User: The target is guanosine-3',5'-bis(diphosphate) 3'-pyrophosphohydrolase MESH1.

Target sequence: DRLHLLLCPGSAALKSLKRCILRGTGPEPGAGHRCWVQLCCPLETERHEGVARILSHEGGVTDVEVLQAALLHDTVEDTDTTPTELEAKFGPVVARIVQEVTDDKSLPKRERKRVQVEHAAQCSRQAKLVKLADKLYNLRDLNRCTPVGWSSERVHEYFVWASEVVRNLKGTNSVLEEKLAELFQERGLTL

Starting binder: MRFDFDDPEENAAREEQLRREGFTLEEVRRFYALARELSGELGLSQGEIQARAVAAIRRERRAAQ

The two are predicted to dock like this:
Amino acid sequence: DRLHLLLCPGSAALKSLKRCILRGTGPEPGAGHRCWVQLCCPLETERHEGVARILSHEGGVTDVEVLQAALLHDTVEDTDTTPTELEAKFGPVVARIVQEVTDDKSLPKRERKRVQVEHAAQCSRQAKLVKLADKLYNLRDLNRCTPVGWSSERVHEYFVWASEVVRNLKGTNSVLEEKLAELFQERGLTL
Amino acid sequence: MRFDFDDPEENAAREEQLRREGFTLEEVRRFYALARELSGELGLSQGEIQARAVAAIRRERRAAQ
Repeated sequence: DRLHLLLCPGSAALKSLKRCILRGTGPEPGAGHRCWVQLCCPLETERHEGVARILSHEGGVTDVEVLQAALLHDTVEDTDTTPTELEAKFGPVVARIVQEVTDDKSLPKRERKRVQVEHAAQCSRQAKLVKLADKLYNLRDLNRCTPVGWSSERVHEYFVWASEVVRNLKGTNSVLEEKLAELFQERGLTL
Repeated sequence: MRFDFDDPEENAAREEQLRREGFTLEEVRRFYALARELSGELGLSQGEIQARAVAAIRRERRAAQ
């Protein structure tokens, strides 16, 4: 892998890949698993698709269904993909994981956040892995690139809420949990 | 973190900060159009999307001078 390829600007290619994943335009079923992993290169080379990369490169996760769900979770919320389409294209396990990690947008934001805390412990282990990596990605990103209009108080409140969610995910992946604990400790929070 | 274009509290705080930084109403509208375009790209966070949109508008402003 050439170093400059790892810095791929990628936006058009990633949009095409995202559409390909959602439309299920991969090759034959067996080749589809291999094609998905290799075409997505997010497990090895894509730095900007962070949740799946965190799972594979930092969390040591090799469960393809977990990795697929991580990629689809971020993508599905931007489309009108139905649970039935998701199951038909990716199978019942991936569809279930995606459902477990996708917020109910019909609820107010405050309620969605409360539900994440309350239901985290009851999620499948596969969903817990995706949630851990998602929180790690988001907290790192918040430290690196704070959104316009977010005050330091708002950022701290997000860290507090995220610590409540992660507390209910403990016992799932020690490496990811240790990395999250370090971020929380920098802000005076303990798991 | 995904950019939630329909969150009124986030929208209000963001637009207030943009106005404080000198953005006109047209530039705020342009900001949202760019942000929507950028949101279709995998791997971009809300903060990155917004930073790129702000930078693009500032470049356009300079080019028009």

Advisor: All structures and binding outcomes here are computational estimates, and none has been measured.

User: Binder Leu42 only grazes target His48, Asp74 and Thr75. What's the verdict on p.Leu42Asn?

Advisor: Unfavourable, with weaker predicted binding. No reliable pose emerges, which such faint contacts don't explain. The starting binder remains the parent sequence.

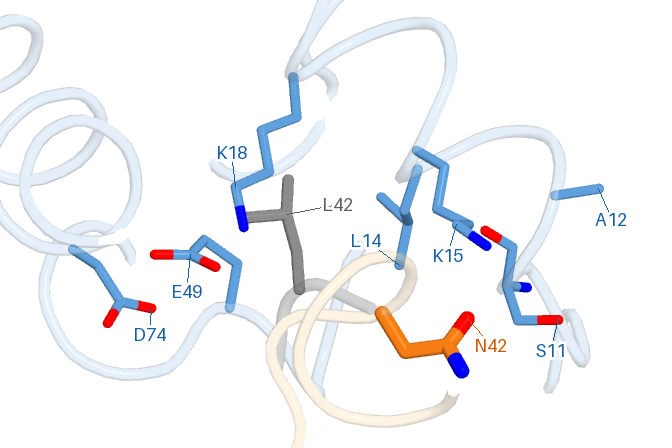
p.Leu42Asn overlaid on the parent's pose near target Glu49 and Asp74, with the old side chain gray, the new one orange and target residues blue. Here and below, any dashes link polar atoms that lie close in one sampled model; the discussion ignores those that don't recur across predictions.

User: Binder Met1 rests on target Trp150 and Tyr158, and its backbone hydrogen-bonds to target Asn138. How does p.Met1Ile fare against the parent sequence?

Advisor: It fares better in the prediction and is carried forward. Ile1 keeps those contacts and also packs against target Asn138 and Leu142, so its branched shape probably fits this largely hydrophobic pocket more snugly. The pose shifts, and binder Asp4 gains a salt bridge to target Lys109.

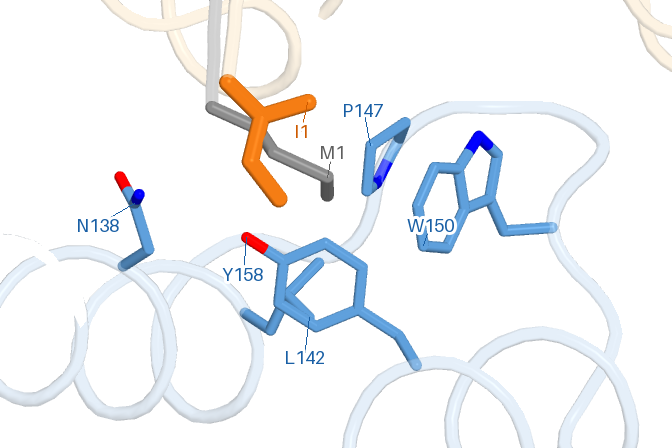
p.Met1Ile among target Asn138, Leu142, Trp150 and Tyr158.

User: Binder Arg14, in the first helix, lies against target Val148. Does p.Arg14Ser make the binder less effective?

Advisor: Yes, much less, by prediction. The binder has no dependable pose. Serine is probably too short to cover the valine as arginine's long stem does.

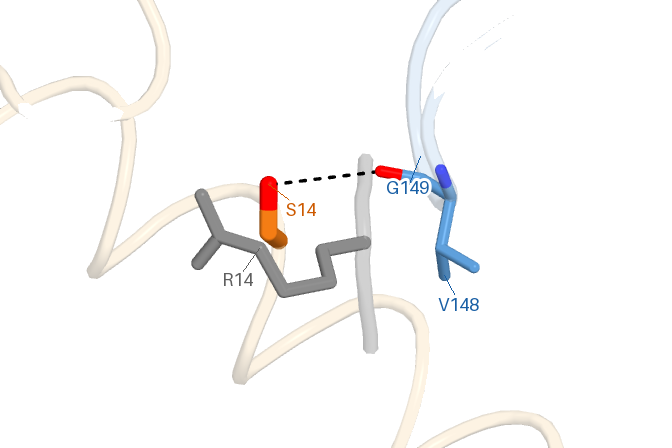
p.Arg14Ser with target Val148 and Gly149.

User: Binder Leu44 brushes target Arg47, while binder Gln50 packs against target Pro147 and Val148 and hydrogen-bonds to the latter's backbone. What's the verdict on p.Leu44Tyr/p.Gln50Trp?

Advisor: Unfavourable: modelled binding weakens. Tyr44 finds no lasting contact, Trp50 keeps only the Val148 packing, and binder Ala13 and Gln17 leave target Gly149. Tryptophan may crowd this target loop, but either edit could be responsible.

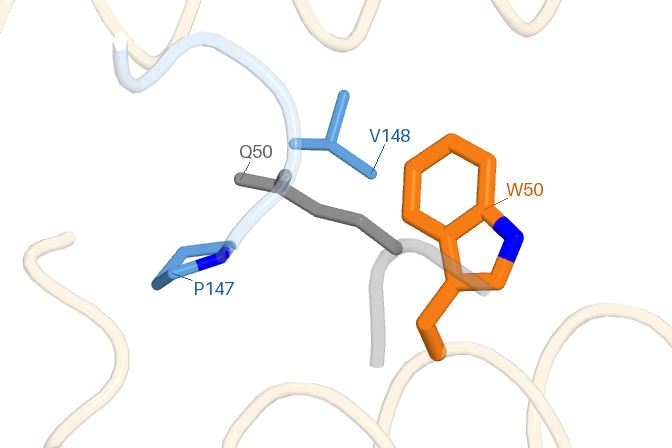
p.Gln50Trp beside target Pro147 and Val148.

User: Binder Arg52, in the third helix, sits near the like charge of target Arg47. How does p.Arg52Lys compare?

Advisor: It is predicted to fare worse. Lys52 has no stable target contact, and the shifted pose loses binder Asp4's salt bridge. The local contacts give no clear reason.

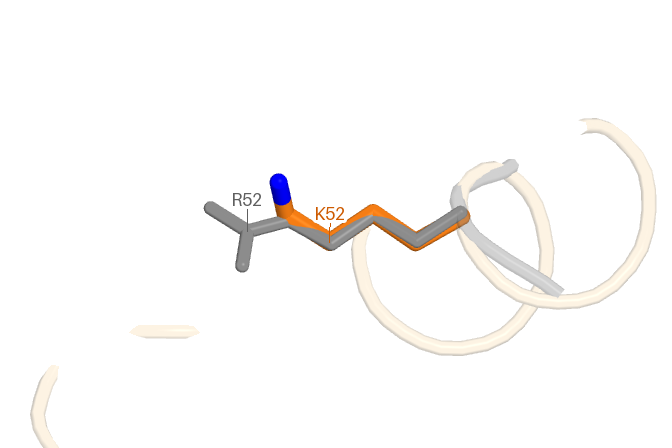
p.Arg52Lys, with the parent overlaid on the new pose and no target residue close enough to draw.

User: Back to binder Gln50, on target Pro147 and Val148. Does p.Gln50Ser make the binder less effective?

Advisor: No, it is computed to be more effective, and this becomes the parent sequence. Ser50 retains only the Val148 packing, but the pose shifts and binder Arg52 no longer lies near target Arg47. A small side chain may let the third helix settle more comfortably.

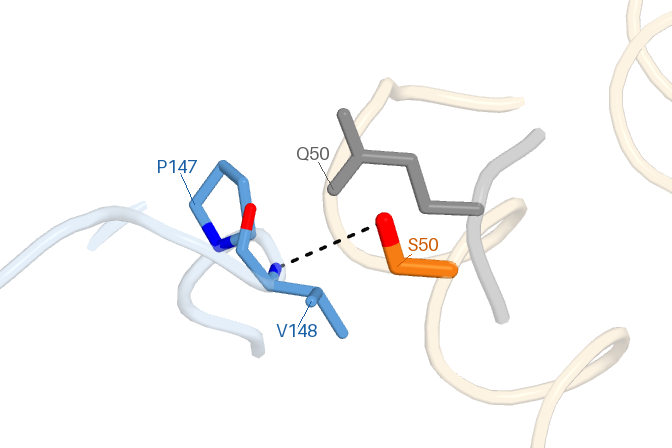
p.Gln50Ser beside target Pro147 and Val148.

User: Binder Leu42 now rests on target Leu7. What's the verdict on p.Leu42Asn in this background?

Advisor: Neutral. Predicted binding is about unchanged, and the parent sequence stays. Asn42 has no steady partner, suggesting that the leucine contact contributes little here.

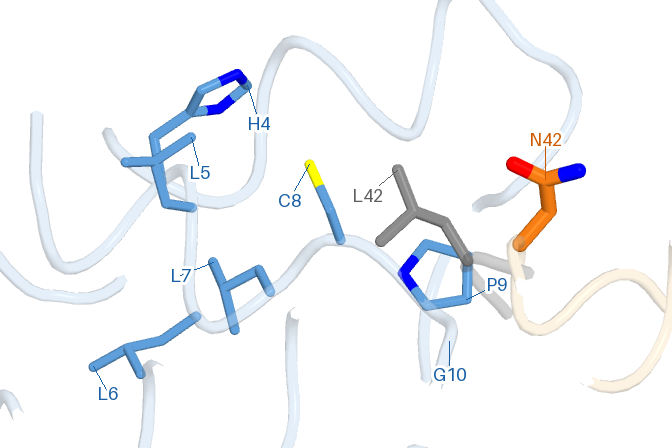
p.Leu42Asn near target Leu6, Leu7 and Cys8.

User: Binder Ile1 fills its pocket beside target Asn138, and binder Ser50 touches target Val148. How does p.Ile1Met/p.Ser50Thr fare?

Advisor: Worse, according to the prediction. Thr50 adds a hydrogen bond to Val148's backbone, but Met1 lacks the Asn138 packing and binder Asp4 loses its salt bridge. That fits the earlier preference for isoleucine, though threonine may also contribute.

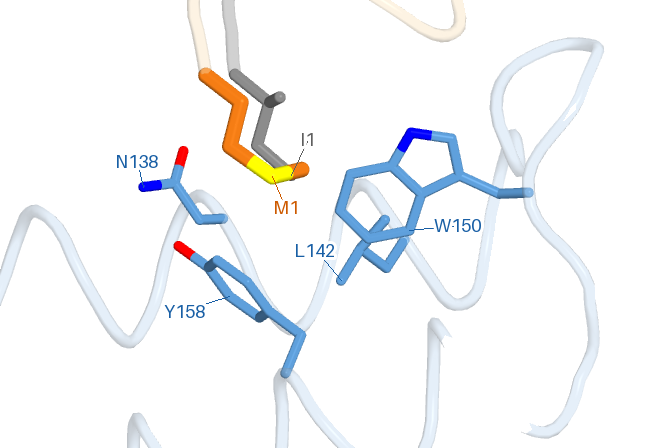
p.Ile1Met among target Asn138, Leu142, Trp150 and Tyr158.

User: Binder Gly43, in a loop, shares a backbone hydrogen bond with target Arg47. Does p.Gly43Pro make the binder less effective?

Advisor: No, it is expected to be about equally effective, and it isn't kept. Pro43 gives up that bond and leans on target His48, plausibly an even trade.

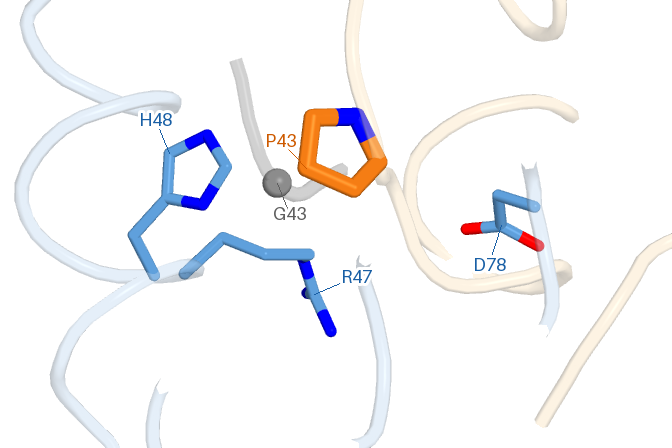
p.Gly43Pro near target Arg47, His48 and Asp78.

User: Binder Gln46, in the third helix, lies against target Pro147. What's the verdict on p.Gln46Trp?

Advisor: Strongly unfavourable, with far weaker predicted binding. Trp46 still touches Pro147, but the pose moves. The large ring may fit poorly, though the contacts don't settle this.

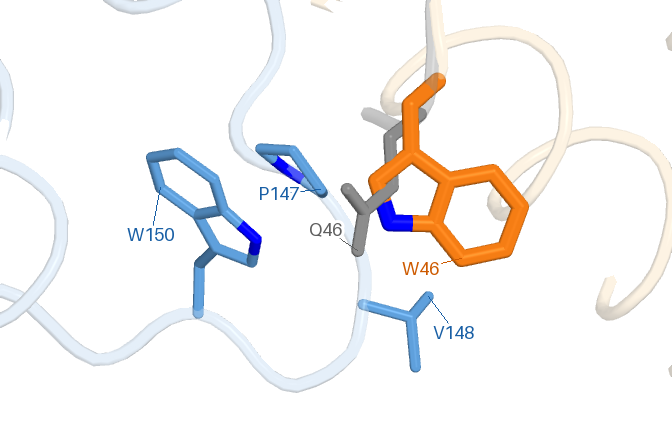
p.Gln46Trp with target Pro147, Val148 and Trp150.

User: Binder Leu42 still touches target Leu7, and binder Gly43 bonds to target Arg47. How does the combined p.Leu42Asn/p.Gly43Pro fare?

Advisor: It fares better in the model, and both edits join the parent sequence. Asn42 makes no persistent contact, while Pro43 rests on target His48. Each was neutral alone in this background, so perhaps together they favour a useful loop shape; the contacts don't explain the gain.

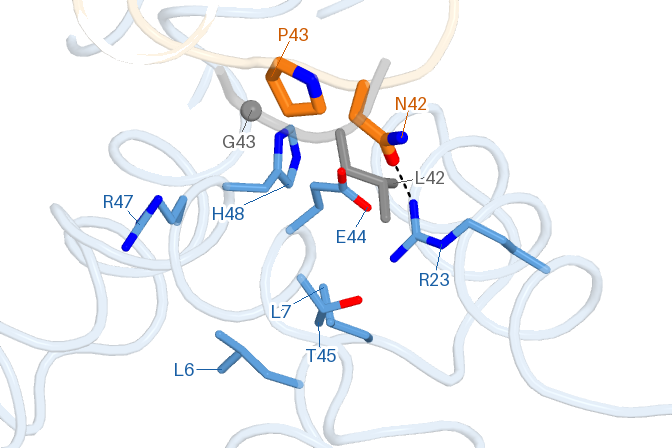
p.Leu42Asn/p.Gly43Pro near target Leu7, Arg47 and His48.

User: Binder Arg14 still covers target Val148. Does p.Arg14Gln make the binder less effective?

Advisor: No, the prediction is more effective, so it is carried forward. Gln14 keeps that contact, and in the shifted pose binder Ser50 also reaches target Pro147. The position seems to need reach more than positive charge.

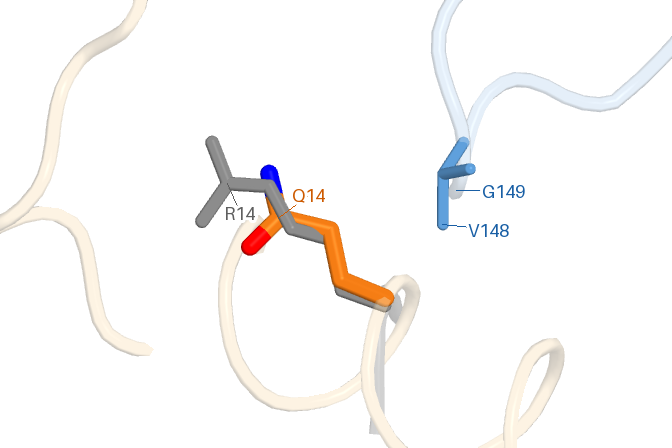
p.Arg14Gln with target Val148 and Gly149.

User: With binder Gln14 now on target Val148, what's the verdict on p.Gln14Asn?

Advisor: Very unfavourable: computed binding is far weaker, with no convincing pose. Asparagine has the same amide but is one carbon shorter, so, like serine, it probably cannot cover the valine.

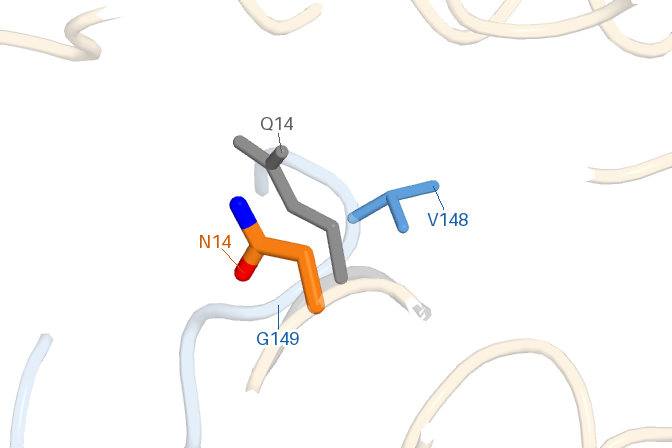
p.Gln14Asn overlaid on the parent's pose beside target Val148 and Gly149.

User: Binder Gln17 packs against target Val148 and hydrogen-bonds to target Gly149's backbone. Binder Ser45 hydrogen-bonds to target Asp141. How does p.Gln17Asn/p.Ser45Thr fare?

Advisor: It is predicted to fare far worse. Thr45 keeps its bond and adds packing, whereas Asn17 touches Val148 but misses Gly149. Binder Ser50 also loses a hydrogen bond it now makes to Val148's backbone. The shorter amide is a plausible cause, but neither edit is isolated.

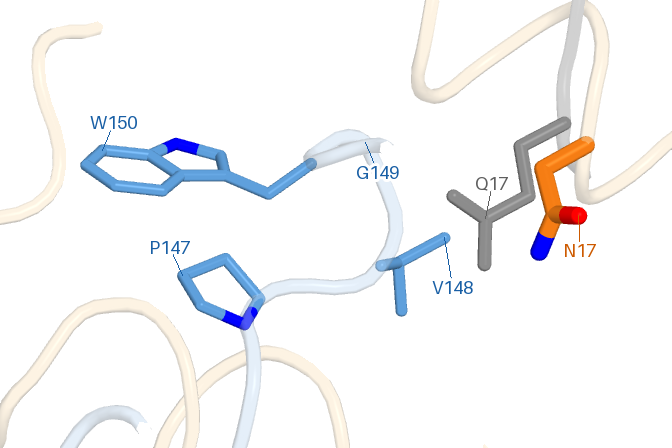
p.Gln17Asn beside target Pro147, Val148, Gly149 and Trp150.

User: Starting again from binder Gln17, on target Val148 and Gly149, does p.Gln17Phe make the binder less effective?

Advisor: Yes, far less in the model. Phe17 touches Val148, but its ring cannot make the Gly149 hydrogen bond, and binder Leu18 and Phe31 come off the valine. Both replacements at 17 lose that bond, suggesting that it helps position the first helix.

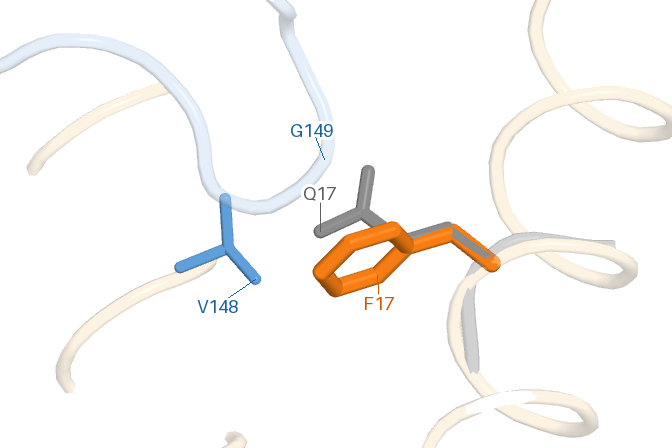
p.Gln17Phe near target Val148 and Gly149, with the parent overlaid on the new pose.

User: Binder Ile1 sits by target Asn138, and binder Ala13 lies against target Gly149. What's the verdict on p.Ile1Met/p.Ala13Arg?

Advisor: Strongly unfavourable, with much weaker modelled binding. Met1's backbone bond switches to target Asp141, and Arg13 forms a salt bridge with target Glu157. Binder Gln14 and Gln17 lose their hold on the Val148 loop. Arginine may push the helix away, though methionine could share the blame.

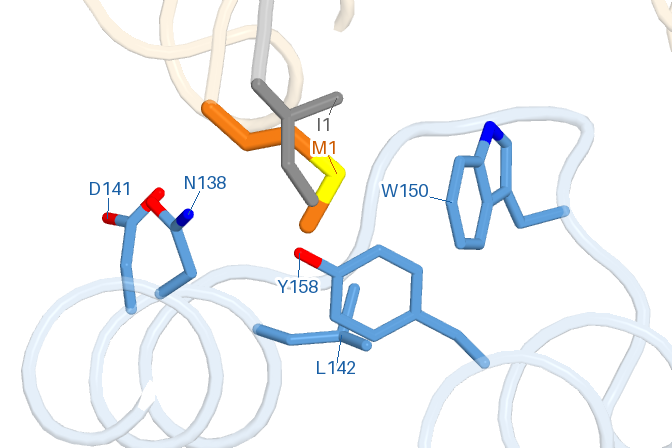
p.Ile1Met among target Asn138, Asp141, Leu142, Trp150 and Tyr158.

User: Binder Gln46 still rests on target Pro147. How does p.Gln46Glu fare?

Advisor: Far worse, by prediction. Glu46 keeps Pro147 and adds packing and a hydrogen bond with target Trp150. However, the pose shifts, taking binder Gln17 and Phe31 off target Val148 and binder Ala13 off target Gly149. As with tryptophan, touching Pro147 isn't enough; glutamine's size and neutrality may both matter.

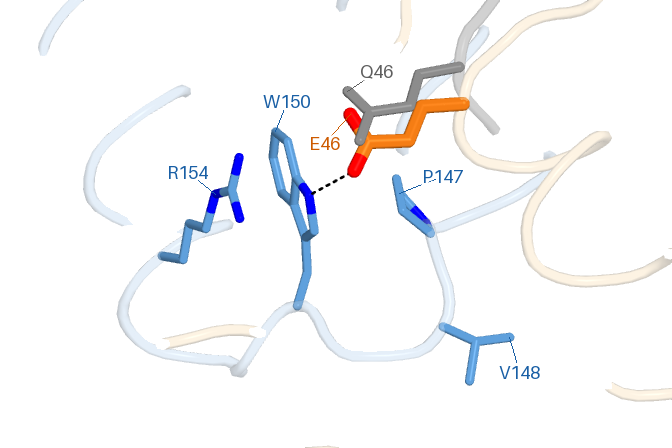
p.Gln46Glu with target Pro147, Val148, Trp150 and Arg154.

User: Which design is best overall?

Advisor: The one carrying p.Met1Ile/p.Arg14Gln/p.Leu42Asn/p.Gly43Pro/p.Gln50Ser. It has a confidently modelled interface and is predicted to bind far better than the starting binder.

Final sequence: IRFDFDDPEENAAQEEQLRREGFTLEEVRRFYALARELSGENPLSQGEISARAVAAIRRERRAAQ

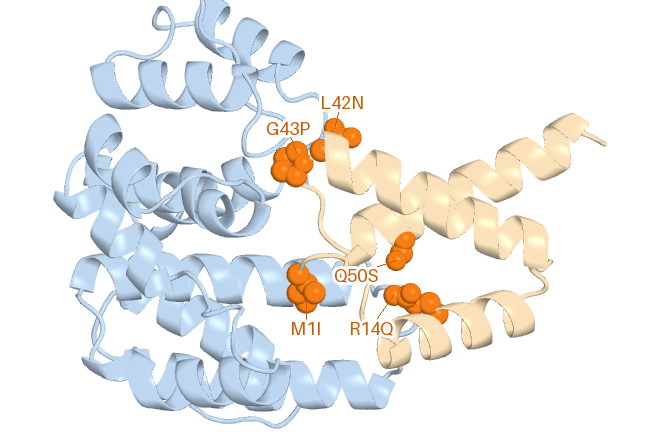
The final complex, with the target pale blue, the binder pale orange and side chains that differ from the start as orange spheres.

User: What does this target want from a binder?

Advisor: The predictions favour a close fit around target Pro147, Val148 and Gly149. On the binder, that means glutamine at 14 for reach, glutamine at 17 for the backbone hydrogen bond, neutral glutamine at 46 and a small serine at 50, with Ala13, Leu18 and Phe31 completing the packing.

They also favour branched, hydrophobic isoleucine at binder position 1, against target Asn138, Leu142, Trp150 and Tyr158, and binder Asn42 and Pro43 as a pair. Binder Ser45 bonds to target Asp141. Salt bridges, not tested by direct edits, join binder Arg2 to target Asp74 and Asp78, and binder Asp4, Asp7, Glu10 and Glu48 to target Lys109, Arg154 or Arg144.

The predictions argue against short side chains at binder position 14, phenylalanine at 17, tryptophan or glutamate at 46 and lysine at 52. Bulk at 13 or 50 is suspect, though seen only in paired edits. New contacts elsewhere are not predicted to make up for loosening the grip on the target's Val148 loop.